The binder covers a patch of short strands and adjoining loops on a fucose-specific lectin from Hypocreales. The patch mixes nonpolar methionine, valine and leucine side chains with polar groups and an acidic aspartate. A 76-residue minibinder lays its second and third helices across it.

Target sequence: MSSQLQDVATVATPLAKQDIVFHVQADFTIAYWSSKKQDENLREQYDTANLKVSGNYIKVNPELPILAAVAYENSGQDVVRVFYVGQDFTLRELRRVGEPGSKWYDGESLNSKEWDIDSKSGLTANIVKTGSMAQLKVFYQKKPNKLSVAYSVLNFVQDWEARDDWSNRANVTN

Starting binder: GLSEKELFEKLQALEAEARAVLKAGDKDKVDEILELLYQATEIYDKAVGDNPGAKKKFEKVFLAVFAVYNEAVRQE

Structure prediction before any mutation:
């Protein structure tokens, strides 16, 4: 990339120990840089890749080209989940499960919700683990000056990544 | 502390309660079942922590509570 970065989202995969830096390119596609070595003192260059699902680039909304991401381990595999704003101003997800080079796919359960996001919203995510459960939370604004939370309750007992469901709270502020 | 048998009976009771909440269908069912699921998680983690050999037995009931929660979310 030779252009100035506007927004980035970064994760570190627990098993692969890979830093991944997602960003929106000038054509509004998602790309990422990934580390070859955990330690920066080894002076390795980062790899560059475009995010593709079934061979297609992912175009984010040019009016709101923002990203969020989380990474965690489940059942011996790294899970990377990326959140972005669709062309219709809905909250959307991309997911990669497994080692570097594994395929990306759409987060169908979140995408099917078609939850609206405000044209001036921010976007961030985190995950909170409690024993064999976690909540994955995505923070955004459905309406100006109101915080909204989309959340998914995960278990770490079985390999259940493809069947998670989402709830939301459209306004968690007073 | 509670025996493995007592923990398992508590977990089964939580599953039954979660299913009853789902069947009742009140507007707060998702939040209520999630609270039951947190209690189920605590029991699961303790039982399997105390005896790893109990994992398969306890996970069946724990995952049933989880499935009730997911069904409640799907119905929204």
């Amino acid at each position: 990339m030779s252009s100035q970065l506007q927004d980035v989202a970064t994760v570190a995969t627990p098993l692969a120990k890979q830093d991944i830096v997602f960003h929106v390119q000038a054509d509004f596609t998602i790309a990422y840089w990934s580390s070859k070595k955990q330690d920066e003192n080894l002076r390795e260059q980062y790899d560059t890749a475009n995010l593709k699902v079934s061979g297609n680039y992912i175009k984010v909304n040019p009016e709101l080209p923002i990203l969020a991401a989380v990474a965690y381990e489940n059942s011996g595999q790294d899970v990377v989940r990326v959140f972005y704003v669709g062309q219709d101003f809905t909250l959307r997800e991309l997911r990669r499960v497994g080692e570097p080079g594994s395929k990306w796919y759409d987060g169908e359960s979140l995408n099917s919700k078609e939850w609206d996001i405000d044209s001036k919203s921010g976007l961030t995510a985190n995950i909170v683990k409690t024993g064999s459960m976690a909540q994955l939370k995505v923070f955004y604004q459905k309406k100006p000056n109101k915080l909204s939370v989309a959340y998914s309750v995960l278990n770490f007992v079985q390999d259940w990544e493809a069947r998670d469901d989402w709830s939301n709270r459209a306004n968690v502020t007073n | 502390g509670l025996s493995e048998k007592e923990l398992f009976e508590k977990l089964q009771a939580l599953e039954a309660e979660a299913r009853a909440v789902l069947k009742a269908g009140d507007k707060d069912k998702v939040d209520e079942i999630l609270e039951l699921l947190y209690q189920a998680t605590e029991i699961y983690d303790k039982a399997v922590g105390d005896n790893p050999g109990a994992k398969k037995k306890f996970e069946k009931v724990f995952l049933a509570v989880f499935a009730v929660y997911n069904e409640a979310v799907r119905q929204e």

Nothing here is measured in a lab: the structures are computed, and each effect is judged from the predicted interface. Each mutant is made from and compared with the incumbent, the best design so far, and its edits carry forward only if it takes over that role. Residues numbered up to 76 below are the binder's, and those above 100 are the target's.

Q: What does V73->T, in helix 3, do to the starting design?

A: It is expected to hurt. V73 rests against target D165, whereas threonine only grazes D165 and S167. The two side chains are similar in shape, so trading a methyl for a hydroxyl seems to loosen the fit without earning a hydrogen bond.

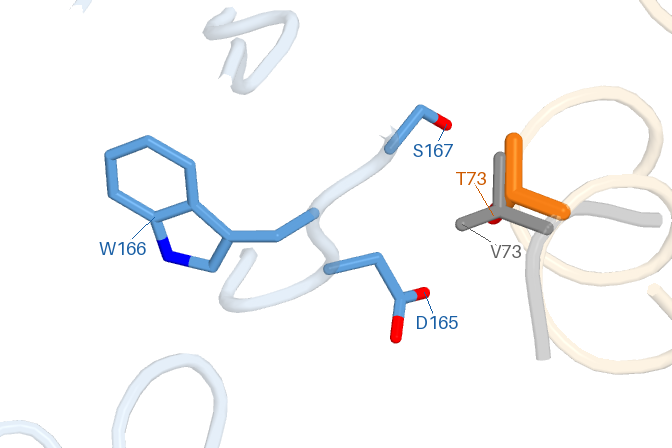
V73->T beside target D165, W166 and S167, with the old side chain gray, the new one orange and target residues blue. Throughout, dashed lines are the polar contacts of just the one model drawn; the text counts only contacts that most of the models share.

Q: How does Y44->L, in helix 2, fare?

A: It is predicted to impair binding severely. Tyrosine lies against target loop residues S132 and V157, which leucine hardly reaches. Binder D45 also loses its hydrogen bond to the S132 backbone, although T41 gains one. The long aromatic side chain probably serves to span the two loops.

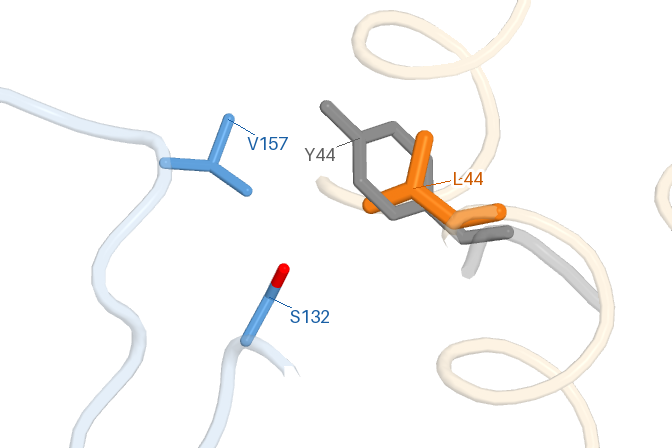
Y44->L with target S132 and V157.

Q: V30->D puts a charge on helix 2. Does it matter?

A: The edit is predicted to be harmless, but brings no gain and is not kept. Valine and aspartate both just brush target S167, which suggests a position too peripheral for the charge to count.

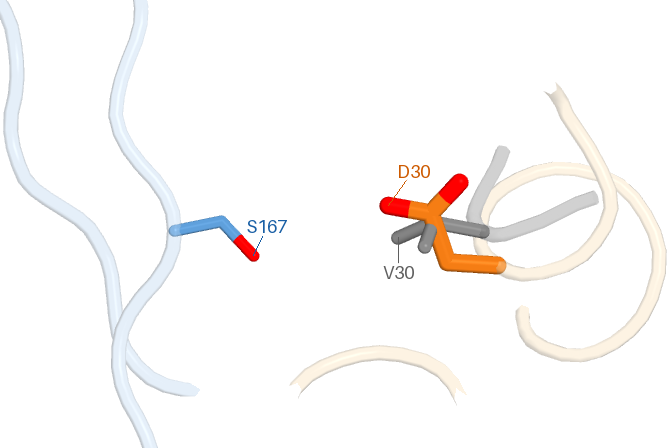
V30->D with target S167.

Q: What follows from shortening a helix 3 side chain with E59->S?

A: Little change is expected, and the incumbent stays. Serine gives up most of glutamate's contact with target V157, while binder F62 gains one with N155. Either the lost contact is worth little or the new one offsets it.

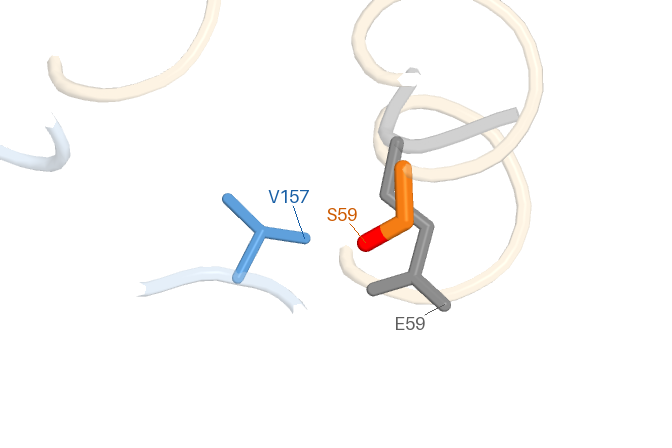
E59->S with target V157.

Q: What about Y69->G, in the same helix?

A: This is expected to hurt badly. The tyrosine ring covers target V153, while glycine makes no lasting contact, and binder L34 slips off V153 too. New contacts from V73 and E76 to target Y151 do not compensate. Lost nonpolar burial is a likely cause, and glycine may also weaken the helix.

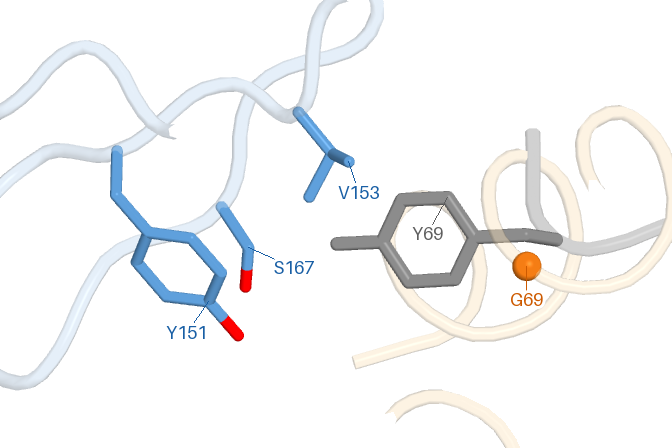
Y69->G with target Y151, V153 and S167.

Q: L63->N swaps a nonpolar side chain in helix 3 for an amide. What is the effect?

A: It is predicted to improve binding, and this mutant becomes the incumbent. Leucine leans on target V157 and Q158. Asparagine lets go of V157, stays against Q158 and forms a hydrogen bond to N155. An amide plausibly suits these polar neighbours better than a hydrocarbon of similar size.

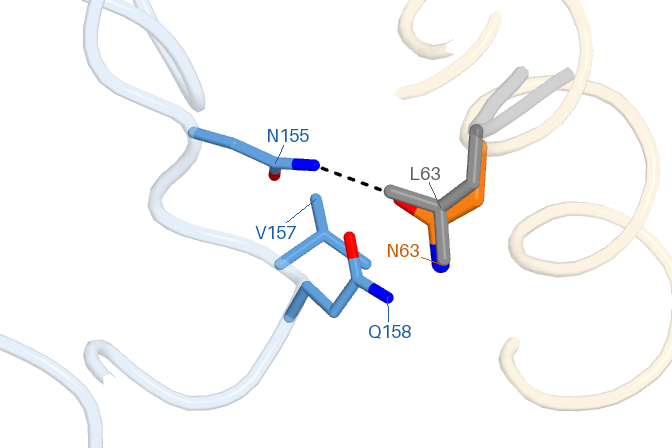
L63->N with target N155, V157 and Q158.

Q: How does the helix 3 pair F66->L + N70->H compare?

A: It is predicted to be very harmful. In the incumbent, F66 sits on target V153, L154 and N155, and N70 skims R163 and D165. The mutant cannot be placed reliably on the target, so its contacts are unknown. Losing the broad ring may be responsible, but the two edits cannot be separated.

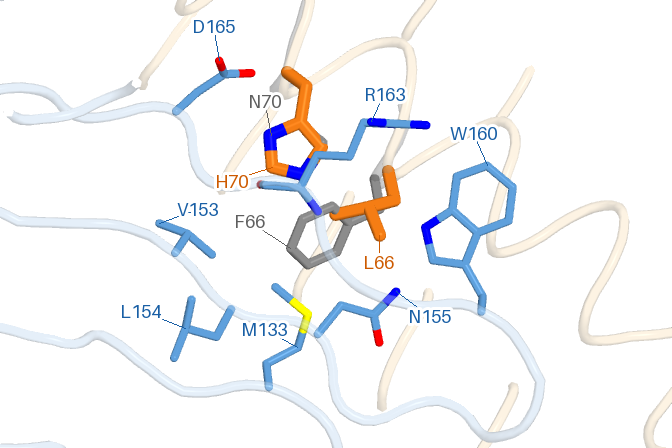
F66->L + N70->H with target residues including V153, L154, N155, R163 and D165.

Q: What comes of T41->V + E76->Q, in helix 2 and at the chain's end?

A: The pair is expected to help, and both edits pass into the new incumbent. Valine keeps threonine's contacts with target S132 and M133, and Q76 forms a hydrogen bond to S167 where glutamate has no stable partner. Binder F62 and F66 now reach M133 as well. A more nonpolar enclosure for the methionine and the added hydrogen bond are both plausible reasons, so neither edit gets sole credit.

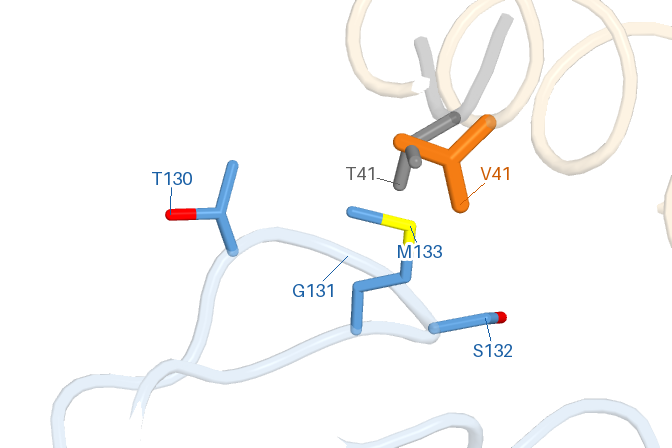
T41->V with target T130, G131, S132 and M133.

Q: And if that helix 2 position turns acidic, with V41->E?

A: The edit is predicted to impair binding. Glutamate keeps valine's contact with target M133 and adds hydrogen bonds to T130 and the backbone of G131, S132 and M133. However, binder L34 comes away from V153, Y38 from T130 and D45 from G131. The new bonds apparently fail to repay the disturbed packing and the cost of burying a charge.

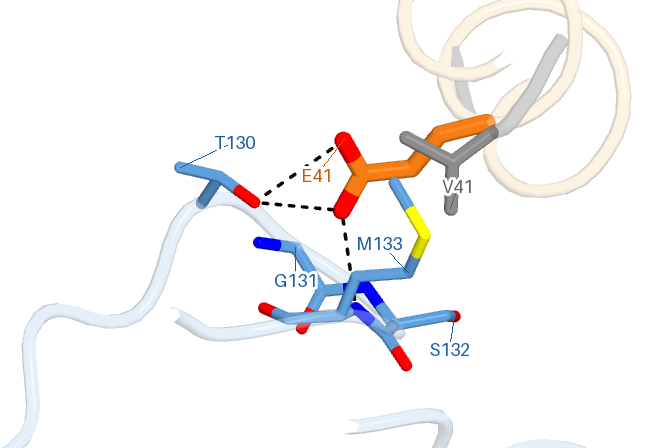
V41->E with target T130, G131, S132 and M133.

Q: Does reversing a helix 3 charge with E59->R change anything?

A: It is predicted to be harmless but no better, so E59 stays. Arginine settles against target V157, which glutamate only grazes in this incumbent, and binder N63 loses a hydrogen bond to Q158. With acidic, basic and small polar residues faring alike, position 59 appears tolerant.

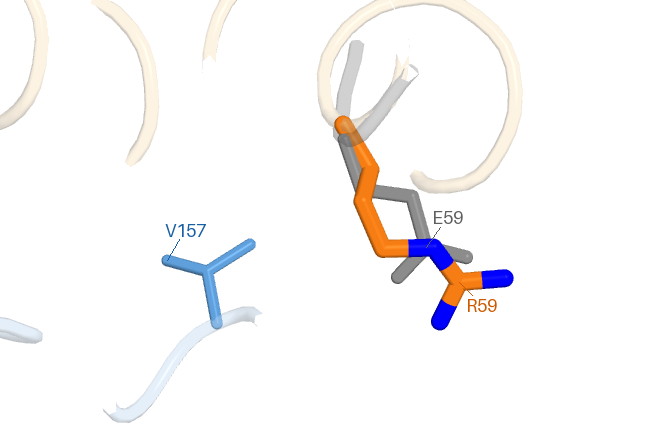
E59->R with target V157.

Q: How does L34->M, in helix 2, turn out?

A: It is expected to hurt greatly. Both side chains lie against target V153, and the only loss is the bond between N63 and Q158, which the previous mutant also lacks. The contacts therefore do not explain the result. Perhaps branched leucine fits better than the more flexible methionine.

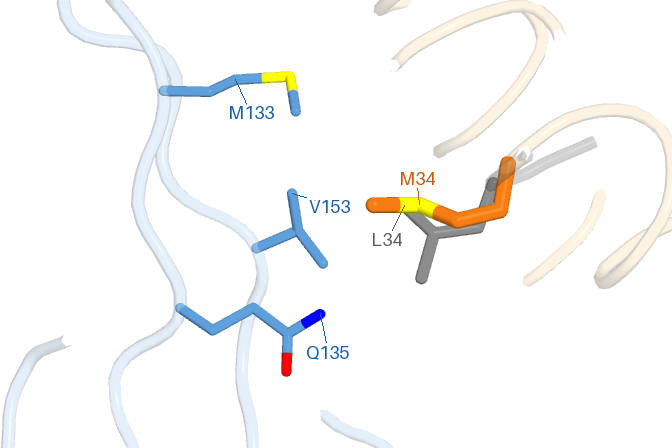
L34->M with target M133, Q135 and V153.

Q: L34->I + F66->M keeps sites on helices 2 and 3 nonpolar. What happens?

A: Binding is predicted to be severely impaired. The incumbent's L34 meets target V153, and its F66 touches M133, V153, L154, N155 and W160. No dependable arrangement emerges for the mutant. Neither edit can be blamed alone, but the result suggests that shape matters as well as nonpolar character.

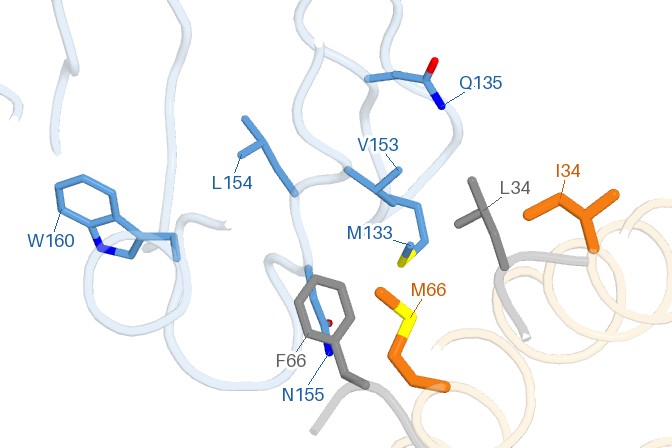
L34->I + F66->M with target M133, Q135, V153, L154, N155 and W160.

Q: What does L37->F + N70->A do, enlarging a side chain in helix 2 and trimming one in helix 3?

A: It is predicted to be highly harmful. Phenylalanine keeps leucine's contact with target M133 and adds V153, but binder Y38 parts from T130, V41 from S132 and F62 from M133. Of asparagine's faint contacts with W160, R163 and D165, alanine retains only the last. The larger ring may crowd its neighbours, though alanine could share the blame.

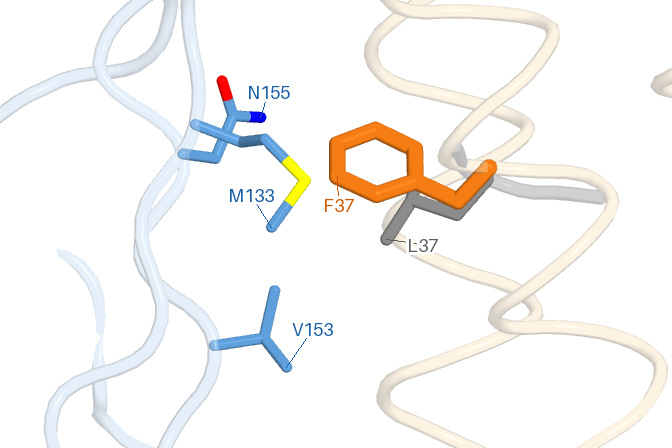
L37->F with target M133, V153 and N155.

Q: What is the verdict on E15->L + Y38->E, in helices 1 and 2?

A: The pair is expected to hurt a great deal. Y38 lies against target T130 and M133 and hydrogen-bonds to Q135, while E15 has no consistent contact. The mutant's placement is too uncertain to read. Replacing the ring with a charge is the likelier cause, although an effect of L15 on the fold cannot be excluded.

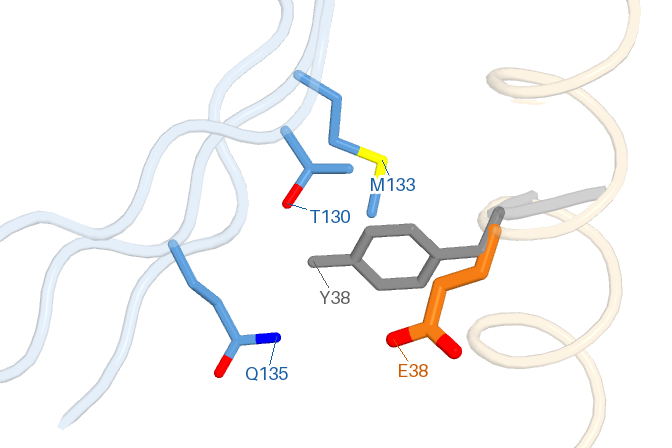
Y38->E with target T130, M133 and Q135.

Q: V73->I adds one carbon in helix 3. How does it fare?

A: It is predicted to be harmful. Isoleucine rests on target D165 just as valine does, so the contacts offer no explanation. Since threonine also falls short, the site may prefer both the size and the nonpolar character of valine.

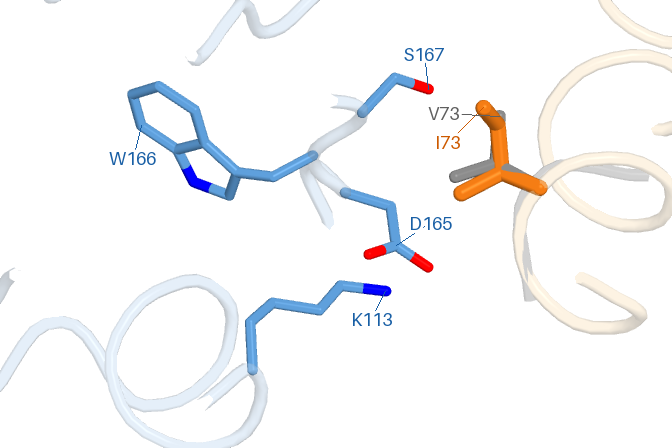
V73->I with target K113, D165, W166 and S167.

Q: What does N70->S, in helix 3, do?

A: It is predicted to be helpful, and the mutant takes over as incumbent. Asparagine only skims target W160, R163 and D165, whereas serine forms a hydrogen bond to D165. A short hydroxyl side chain is a good partner for aspartate. That gain seems to outweigh losing N63's bond to Q158 and F66's contact with L154.

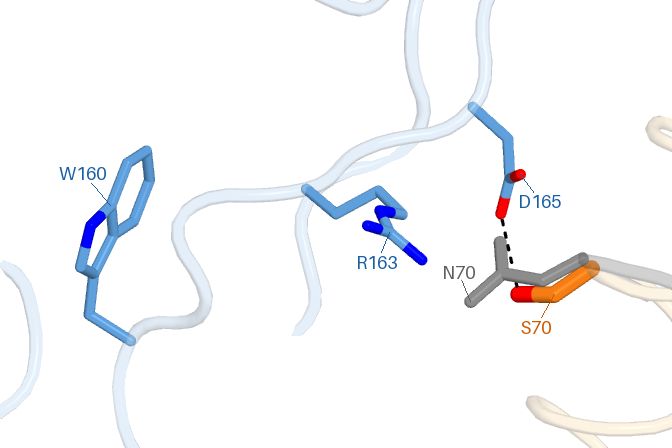
N70->S with target W160, R163 and D165.

Q: How does L37->Y + Y69->Q, across helices 2 and 3, compare?

A: It is predicted to impair binding sharply. In the incumbent, L37 touches target M133 and Y69 covers V153, but the mutant finds no trustworthy position on the target. Both edits bring more polar chemistry to nonpolar partners, and either or both could be responsible.

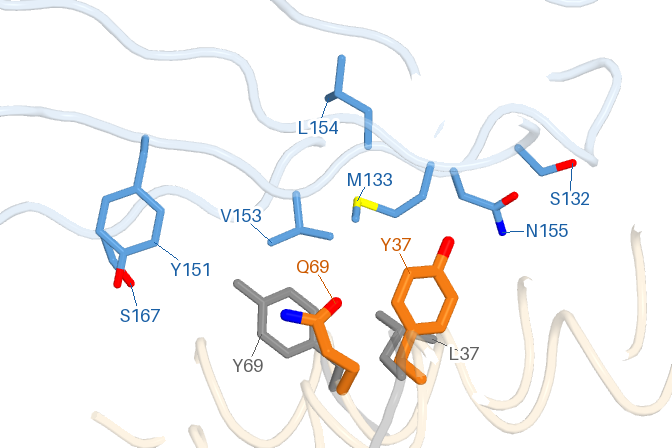
L37->Y + Y69->Q with target residues including M133, Y151 and V153.

The best design overall carries T41->V + L63->N + N70->S + E76->Q. It is predicted to bind far better than the start, and its interface is modelled with confidence.

Final binder: GLSEKELFEKLQALEAEARAVLKAGDKDKVDEILELLYQAVEIYDKAVGDNPGAKKKFEKVFNAVFAVYSEAVRQQ

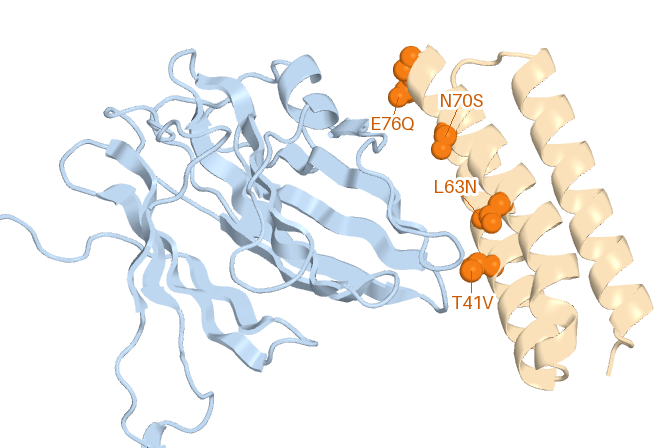
The whole final complex, with the target pale blue, the binder pale orange and side chains that differ from the start as orange spheres.

For this target, the predictions favor a closely fitted nonpolar core. Binder L37, Y38, V41, F62 and F66 surround target M133, while L34, F66 and Y69 cover V153. The ring of Y44 bridges S132 and V157, and valine suits position 73.

Around that core, they favor polar groups with a specific target partner: Y38 with Q135, D45 with S132, N63 with N155 and S70 with D165. The value of Q76 is less clear, since its bond to S167 is not among the final contacts. Positions 30 and 59 tolerate the edits tried.

The predictions argue against removing the rings at 44 and 69, putting glutamate at 41, or assuming that a similar side chain will do at 34 or 73. Edits at 37, 38 and 66 also look risky, though that evidence comes only from paired edits. New hydrogen bonds appear to pay when they leave the core packing largely intact.